# Side-chain changes in a minibinder designed against the IS431mec transposase

The binder covers a mostly helical surface on the transposase of the *Staphylococcus aureus* insertion sequence-like element IS431mec. Tyrosine and aliphatic side chains form the centre of this surface, charged residues line its rim, and a loop and helix near the C-terminus extend it on one side. The 78-residue minibinder meets it with its second and fourth helices.

Target sequence: MNYFRYKQFNKDVITVAVGYYLRYTLSYRDISEILRERGVNVHHSTVYRWVQEYAPILYQIWKKKHKKAYYKWRIDETYIKIKGKWSYLYRAIDAEGHTLDIWLRKQRDNHSAYAFIKRLIKQFGKPQKVITDQAPSTKVAMAKVIKAFKLKPDCHCTSKYLNNLIEQDHRHIKVRKTRYQSINTAKNTLKGIECIYALYKKNRRSLQIYGFSPCHEISIMLAS

Starting binder sequence: ESFAERIYRRAEEAEESGDPEERFRAFTDIADDYFEVYREAKRAGSESAFAATGFSKSDFLKAFAEALDVHVEYLRSR

Co-folded model of the target and the binder:
């Protein structure tokens, strides 16, 4: 092993470190320790800066290319604690479980829910069905969406049972012990995590001769 | 076969192939396997949780570092 191979902070080291952080639920300190094992002395705050820079870029590249959705959507929110205060991450998946979008909001009200659903319709067109929990804010938001976009009156399905898939799909966010410092920096990190997770889920659905490599995907995206 | 035995077998097969693409993908699979086990042990937060896997926390970090070395080398070579 050549321990001097990683003495410089080149593009490839950054790509792998960011990929590992976004895919593997590793802390910035874990990444710093991994790099140190190979003679690369990087403070964990530098790894944080790399993630803050590249995570939102990856999400934008992915989002611009992601235009196909199955017409049945599942929408739910999960709680994210930021500096001691709860914020709400809205997430949507289609009938096949593929990620549609995420949006971090300070409030869990009908205005936030409406804005998120409107954002989905603008990107993917009109859904046939939207499955949510029985939250009052979501019911109000869906009623407004149905009227505004002239969706079928029976478009909205509410059932705790039917929404189980997206509740389980929050796991990749919920298992992380990330300490978020602000809503803006949390948005950046969550976008990167979701982007890599979306690609991971798509890879597992397709034929895979080889396993999913976050490093390879990031390398491709940043070269385009 | 045990988790450790699977990992060592995959690593040997990847090295024997001589194909840089296959080696890169094999170590990607190895990192995935380590990640799943590491995450569960780290969540439990005890030395016995790591010991139950057959690996220490340090062993996991070294395995991730070995995978990192392979991944960086591949990206440099394209």
């Amino acid at each position: 092993m050549n321990y001097f191979r990683y003495k410089q902070f080149n593009k490839d080291v950054i790509t792998v470190a960011v990929g590992y952080y976004l895919r593997y639920t590793l802390s910035y300190r874990d990444i710093s320790e991994i790099l140190r094992e190979r003679g690369v002395n990087v403070h964990h705050s530098t790894v944080y800066r790399w993630v803050q820079e590249y995570a939102p870029i990856l999400y934008q590249i992915w989002k611009k290319k992601h235009k196909k959705a199955y017409y049945k959507w599942r929408i739910d929110e999960t709680y994210i604690k930021i500096k001691g205060k709860w914020s709400y991450l809205y997430r949507a998946i289609d009938a096949e479980g593929h990620t549609l979008d995420i949006w971090l909001r300070k409030q869990r009200d009908n205005h936030s829910a409406y804005a998120f659903i409107k954002r989905l319709i603008k990107q993917f067109g009109k859904p046939q069905k939207v499955i949510t929990d029985q939250a009052p804010s979501t019911k109000v938001a869906m009623a407004k969406v149905i009227k505004a976009f002239k969706l079928k009156p029976d478009c909205h399905c509410t059932s705790k049972y039917l929404n189980n898939l997206i509740e389980q799909d929050h796991r990749h966010i919920k298992v992380r012990k990330t300490r978020y410092q602000s809503i803006n920096t949390a948005k950046n990190t969550l976008k990167g995590i979701e982007c890599i997770y979306a690609l991971y889920k798509k890879n597992r659905r397709s034929l895979q001769i080889y396993g999913f490599s976050p490093c390879h995907e990031i390398s491709i995206m940043l070269a385009s | 076969e045990s988790f450790a035995e699977r990992i060592y077998r995959r690593a040997e097969e990847a090295e024997e192939s001589g194909d840089p693409e296959e080696r890169f993908r094999a170590f990607t699979d190895i990192a995935d396997d380590y990640f799943e086990v590491y995450r569960e042990a780290k969540r439990a937060g005890s030395e016995s949780a790591f010991a139950a896997t057959g690996f220490s926390k340090s062993d996991f970090l070294k395995a991730f570092a070995e995978a990192l070395d392979v991944h960086v080398e591949y990206l440099r070579s394209r």

All structures and outcomes described here are predictions of a model, and none has been checked by experiment. Each trial changes the binder and is compared with the parent sequence, meaning the best design up to that point.

## Trial 1: Glu66→Tyr

Binder Glu66, on helix 4, only grazes target Arg38. With tyrosine here, the model finds the design about as likely to bind as before, and the parent sequence is retained. The ring makes the same marginal contact, which suggests that the position is too peripheral for a larger side chain to add much.

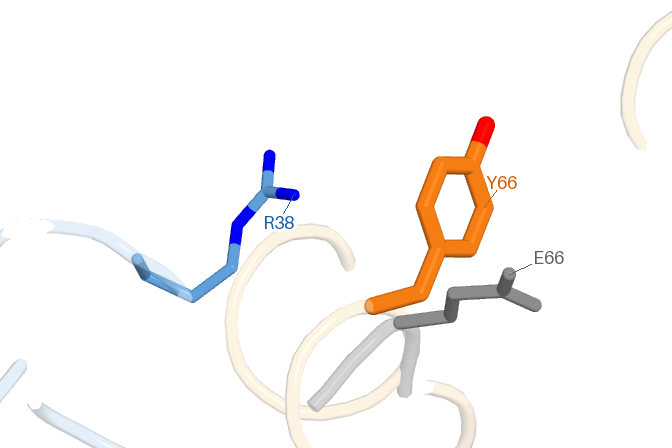
Glu66→Tyr beside target Arg38, with the old side chain in gray, the new one in orange and the target residue in blue. Dashes in these pictures mark polar contacts in a single prediction; some don't hold up in repeat predictions, and the text doesn't count them.

## Trial 2: Arg25→Ser/Leu68→Ala/Val72→Leu

Binder Arg25, on helix 2, rests against target Tyr210. On helix 4, Leu68 sits among target Tyr6, Val16, Tyr20, Ile34 and Leu35, and Val72 meets target Tyr6, Asp12, Val13 and Val16. The variant is less likely to bind, by the model, and is set aside.

Ser25 adds a hydrogen bond to the backbone of target Gly211, and Leu72 extends to target Phe4, but Ala68 retains only target Tyr20. Removing most of a side chain from this hydrophobic cluster is a plausible cause, although the three changes are not separated.

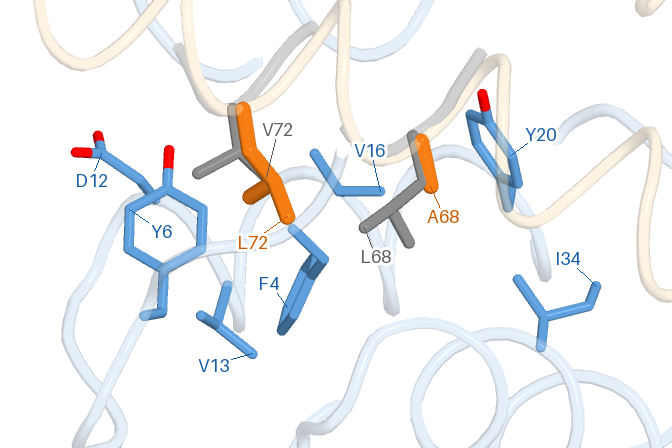
Val72→Leu/Leu68→Ala with target Phe4, Tyr6, Asp12, Val13, Val16, Tyr20 and Ile34.

## Trial 3: Phe64→Gln

Binder Phe64, on helix 4, lies against target Leu26 and Ile34. Glutamine makes the design far less likely to bind in the model, and the change is dropped. The binder can no longer be placed reliably, so no new contacts can be assigned. A flexible polar amide is probably a poor substitute for a ring that covers nonpolar side chains.

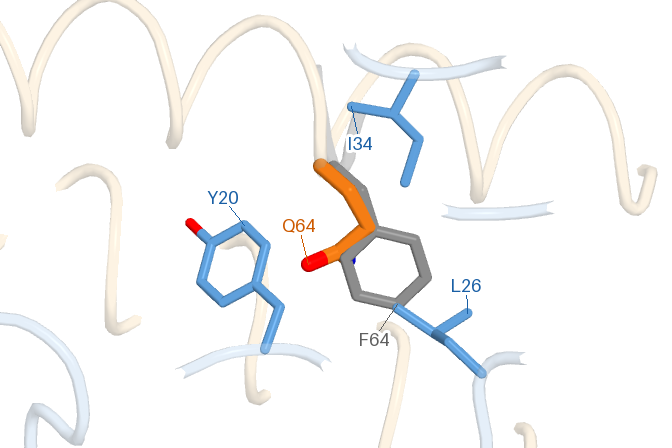
Phe64→Gln with target Tyr20, Leu26 and Ile34.

## Trial 4: Arg39→Trp/Leu68→Met/Val70→Ile

Binder Arg39, on helix 2, lies near the like charge of target Arg171. On helix 4, Leu68 occupies the hydrophobic cluster, while Val70 has no consistent target contact. The model rates the combination less likely to bind, so the parent sequence stands.

Trp39 meets target Thr25 and Val175, Met68 keeps the leucine's partners except target Tyr6, and Ile70 stays off the interface. Binder Tyr38 also loses its hydrogen bond to target Asp30. A looser fit of methionine or a disturbance from the bulky tryptophan could be responsible.

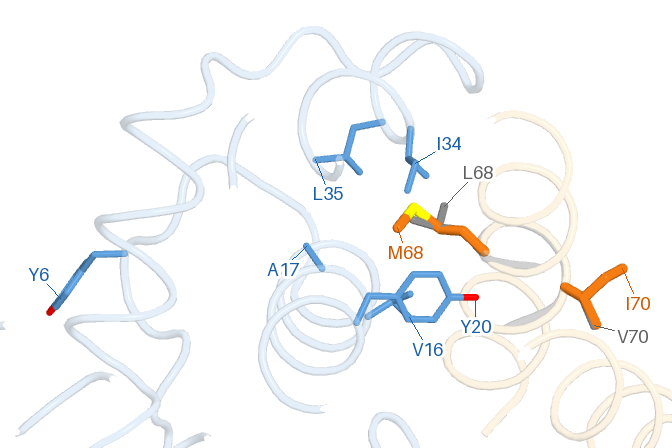
Leu68→Met/Val70→Ile with target Tyr6, Val16, Ala17, Tyr20, Ile34 and Leu35.

## Trial 5: Arg25→Ser/Thr28→Ser/Ala65→Ser

On helix 2, binder Arg25 and Thr28 touch target Tyr210 and Ser213, respectively. On helix 4, Ala65 sits against target Glu37 and Arg38. With three serines, binding is predicted to be less likely, and none is carried forward.

Ser25 and Ser65 form hydrogen bonds to the target backbone at Tyr210 and Ile34, but Ser28 makes only faint contact, and binder Tyr38 loses target Leu26 and Asp30. The new bonds may not repay the cost of burying hydroxyl groups, and serine tends to destabilize helices. No single change can be blamed.

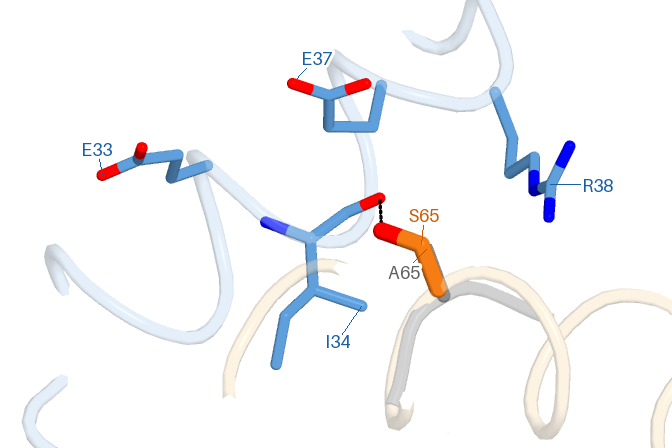
Ala65→Ser with target Glu33, Ile34, Glu37 and Arg38.

## Trial 6: Arg39→Ile

Binder Arg39, close to target Arg171, is now changed alone. By the model, the resulting design is far less likely to bind, and it is discarded.

Ile39 touches target Thr25, while binder Phe35 shifts from that residue toward target Tyr20 and Leu26. Removing a like-charge pairing might be expected to help, and the contacts do not explain so large a loss. Together with trial 4, the result suggests that hydrophobic side chains suit this position poorly.

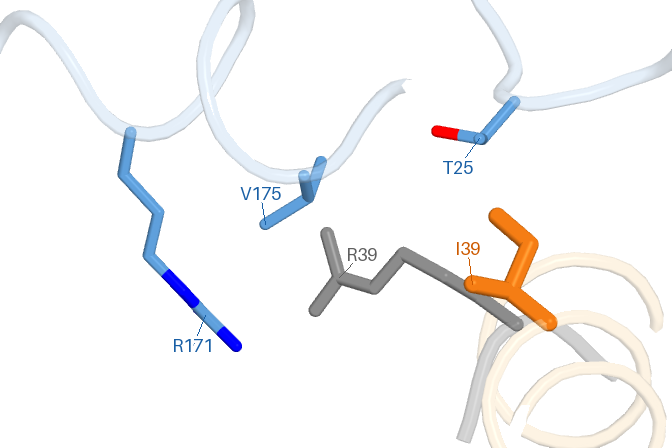
Arg39→Ile with target Thr25, Arg171 and Val175.

## Trial 7: Phe35→Trp

Binder Phe35, on helix 2, rests on the target loop residues Tyr24 and Thr25. The tryptophan variant is more likely to bind, according to the model, and becomes the parent sequence.

Trp35 keeps both partners, and binder Phe64 gains a contact with target Tyr20. The broader ring may cover the loop more fully and help seat the neighbouring helix.

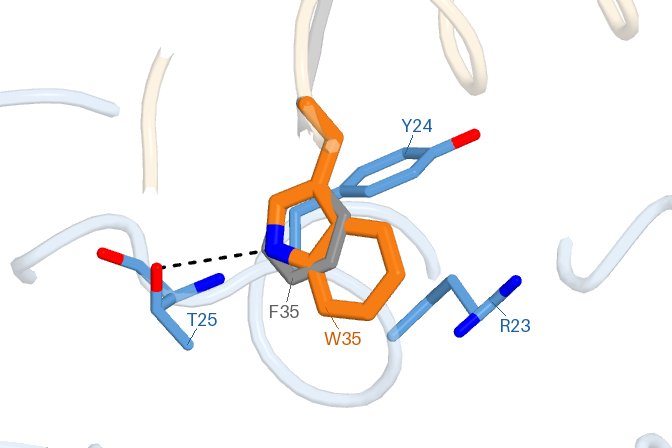
Phe35→Trp with target Arg23, Tyr24 and Thr25.

## Trial 8: Tyr38→Phe

Binder Tyr38, on helix 2, lies against target Leu26 and forms a hydrogen bond with target Asp30. Removing its hydroxyl leaves the design far less likely to bind in the model, and the parent sequence is unchanged.

Phe38 still meets target Leu26 but cannot make the hydrogen bond. Elsewhere, binder Phe24, Ala31 and Trp35 lose contacts with target His216, Tyr24 and Thr25, respectively. The missing bond may matter in this particular sequence, but its effect cannot be separated from the wider shift along helix 2.

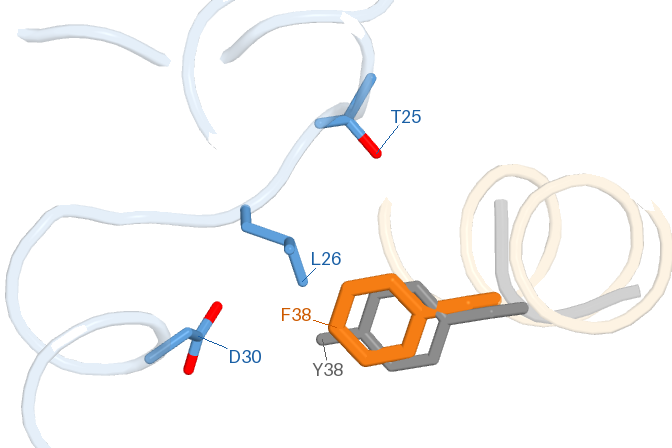
Tyr38→Phe with target Thr25, Leu26 and Asp30.

## Trial 9: Tyr38→Phe/Arg43→Glu/Asp69→Gln

Binder Tyr38 contacts target Leu26 and Asp30, and Arg43, further along helix 2, brushes target Lys177. On helix 4, Asp69 forms a salt bridge with target Arg38. The model judges this combination more likely to bind, and all three changes enter the parent sequence.

Phe38 keeps target Leu26, Glu43 lightly touches target Val175 and Lys177, and Gln69 replaces the salt bridge with a hydrogen bond. Because Tyr38→Phe alone is strongly unfavourable, one or both of the other changes apparently compensate. Glutamate may suit the positive region around target Arg171 and Lys177, but its contribution is not isolated.

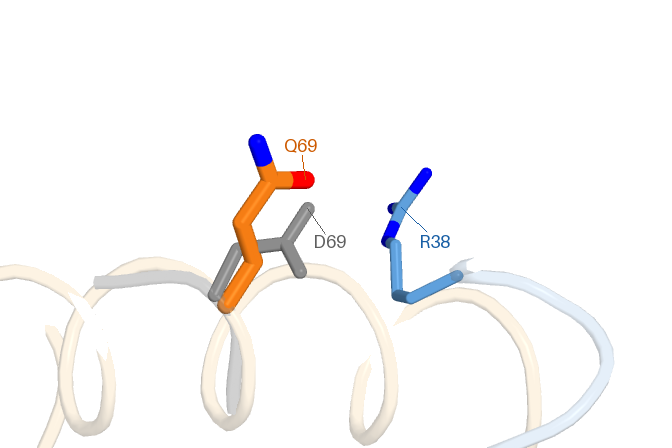
Asp69→Gln with target Arg38.

## Trial 10: Thr28→Ser

Binder Thr28, on helix 2, touches target Ser213. The predicted likelihood of binding is essentially unchanged with serine, and threonine stays. Ser28 holds the same contact, so the methyl group appears dispensable here. This hints that the loss in trial 5 involves the other serines, although the parent sequences differ.

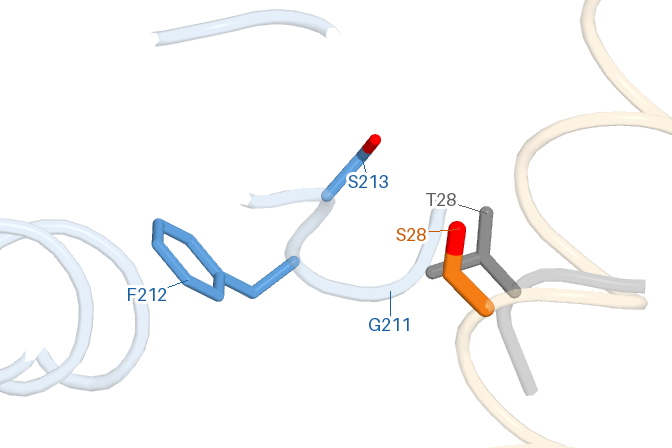
Thr28→Ser with target Gly211, Phe212 and Ser213.

## Trial 11: Leu75→Met

Near the end of helix 4, binder Leu75 meets target Asp12, Thr15 and Ser219. Methionine leaves the design about as likely to bind, by the model, and is not adopted. Met75 exchanges target Thr15 for Cys215 and keeps the other partners, probably an even trade at the edge of the site.

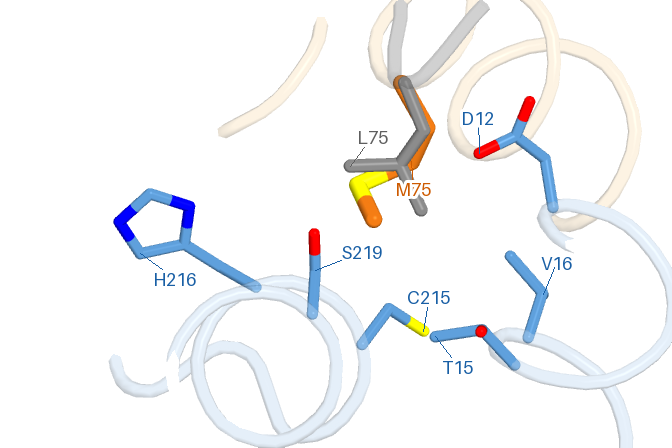
Leu75→Met with target Asp12, Thr15, Val16, Cys215, His216 and Ser219.

## Trial 12: Trp35→Ser/Leu75→Tyr/Arg76→Ile

In the current parent sequence, Trp35 lies against target Arg23 and Tyr24, and Leu75 against target Asp12, Thr15 and Ser219. Binder Arg76, also on helix 4, forms a hydrogen bond with target Asn10 and touches target Asp12. The model sees little difference in the likelihood of binding, so the parent sequence is kept.

Ser35 retains target Tyr24 and bonds to the target backbone at Thr25. Tyr75 meets target Asp12 and Cys215 and bonds to the target backbone at His216, while Ile76 touches the arginine's former partners. The new hydrogen bonds may offset the lost tryptophan surface, although gains and losses among the three changes cannot be resolved.

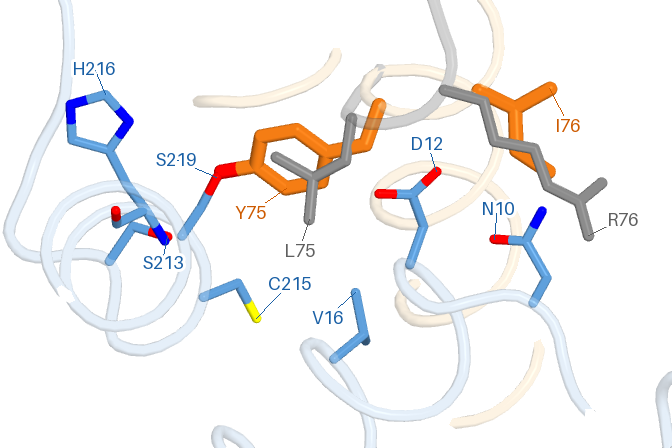
Leu75→Tyr/Arg76→Ile with target Asn10, Asp12, Val16, Ser213, Cys215, His216 and Ser219.

## Trial 13: Phe64→Val

Binder Phe64 now contacts target Tyr20, Tyr24, Leu26 and Ile34. With valine, the design is far less likely to bind in the model and is rejected. No dependable arrangement of the complex emerges. Since both glutamine and valine fare badly, hydrophobicity alone seems insufficient, and the position probably needs the reach and flat face of a ring.

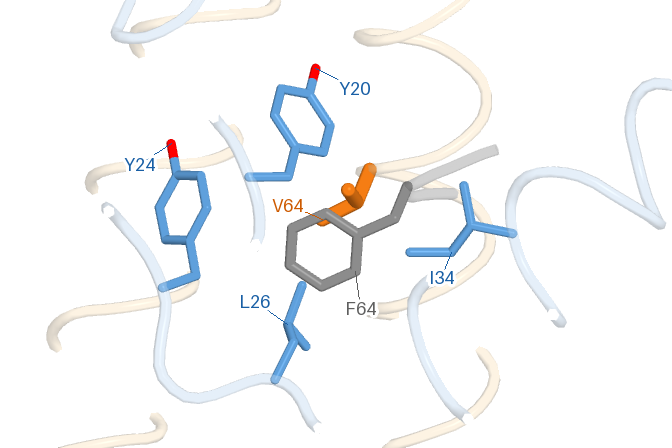
Phe64→Val with target Tyr20, Tyr24, Leu26 and Ile34.

## Trial 14: Ala65→Leu

Binder Ala65 lies against target Ile34, Glu37 and Arg38, and its backbone forms a hydrogen bond with the last of these. The model makes binding far less likely with leucine, and alanine is retained. The binder's placement becomes too uncertain to assign contacts. The helices probably approach so closely here that a branched side chain forces them apart.

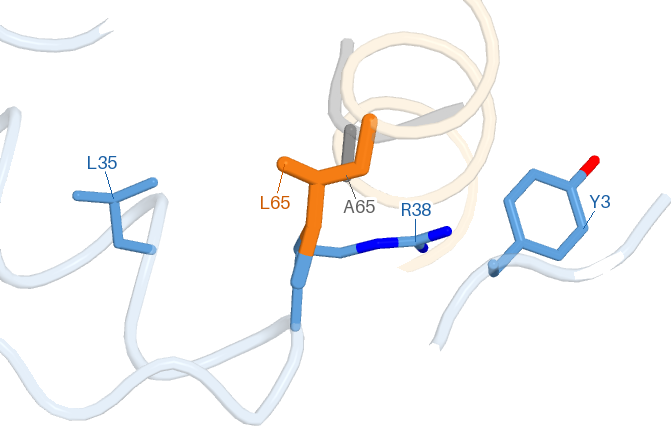
Ala65→Leu, with the old binder superimposed on the new pose, beside target Tyr3, Leu35 and Arg38.

## Trial 15: Glu13→Arg

Binder Glu13 is on helix 1 and makes no persistent contact with the target. The charge reversal leaves the design slightly more likely to bind, by the model, and is carried forward. Arg13 also stays away from the interface, so the contacts do not explain this small gain.

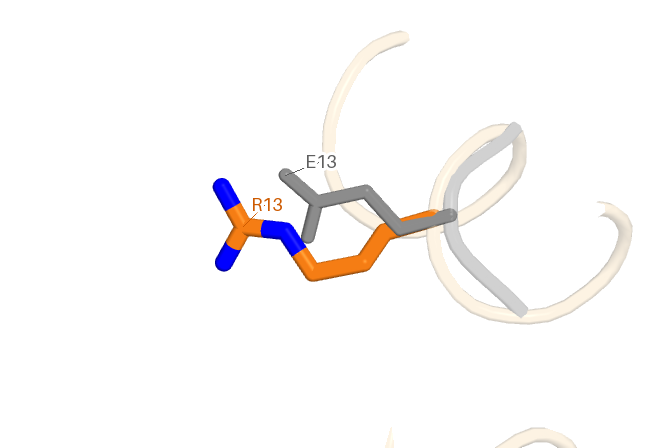
Glu13→Arg, with no target residue close enough to be drawn.

## The final design

The best design overall carries Glu13→Arg/Phe35→Trp/Tyr38→Phe/Arg43→Glu/Asp69→Gln. By the model, it is far more likely to bind than the starting design, and its interface is predicted with confidence.

Final binder sequence: ESFAERIYRRAERAEESGDPEERFRAFTDIADDYWEVFREAKEAGSESAFAATGFSKSDFLKAFAEALQVHVEYLRSR

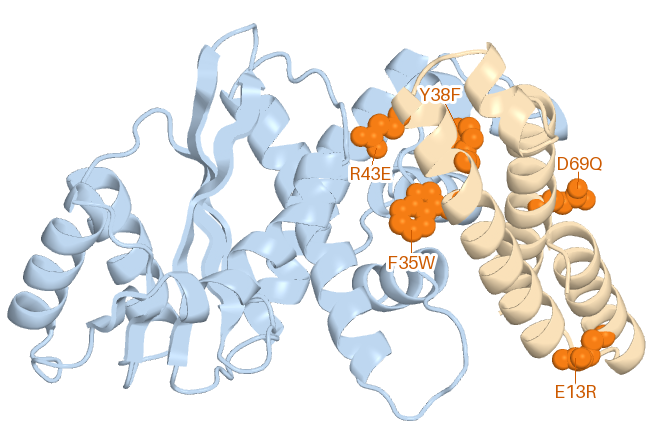
The whole final complex, with the target in pale blue, the binder in pale orange and the side chains that differ from the start as orange spheres.

## What the target wants from a binder

The predictions favour a closely fitted hydrophobic face on helix 4. Binder position 64 calls for a large ring such as phenylalanine among target Tyr20, Tyr24, Leu26 and Ile34, and position 65 for a small residue such as alanine. Leucine appears preferable at 68, although its replacements are seen only alongside other changes. Binder Leu61, His71 and Val72 extend this face.

Polar contacts surround it in the final model: binder Asp32 pairs with target Arg23 and Tyr24, binder Lys42 and Lys57 with target Asp30, and binder Gln69 with target Arg38. On helix 2, tryptophan is favoured over phenylalanine at 35, though serine is tolerated there in one combination. Binder positions 28, 66 and 75 each accept the single substitution tried.

The predictions argue against a polar or smaller side chain at binder position 64, bulk at 65, and a hydrophobic replacement for Arg39. They also disfavour removing the hydroxyl of binder Tyr38 on its own, with phenylalanine favoured there only in the company of Glu43 and Gln69.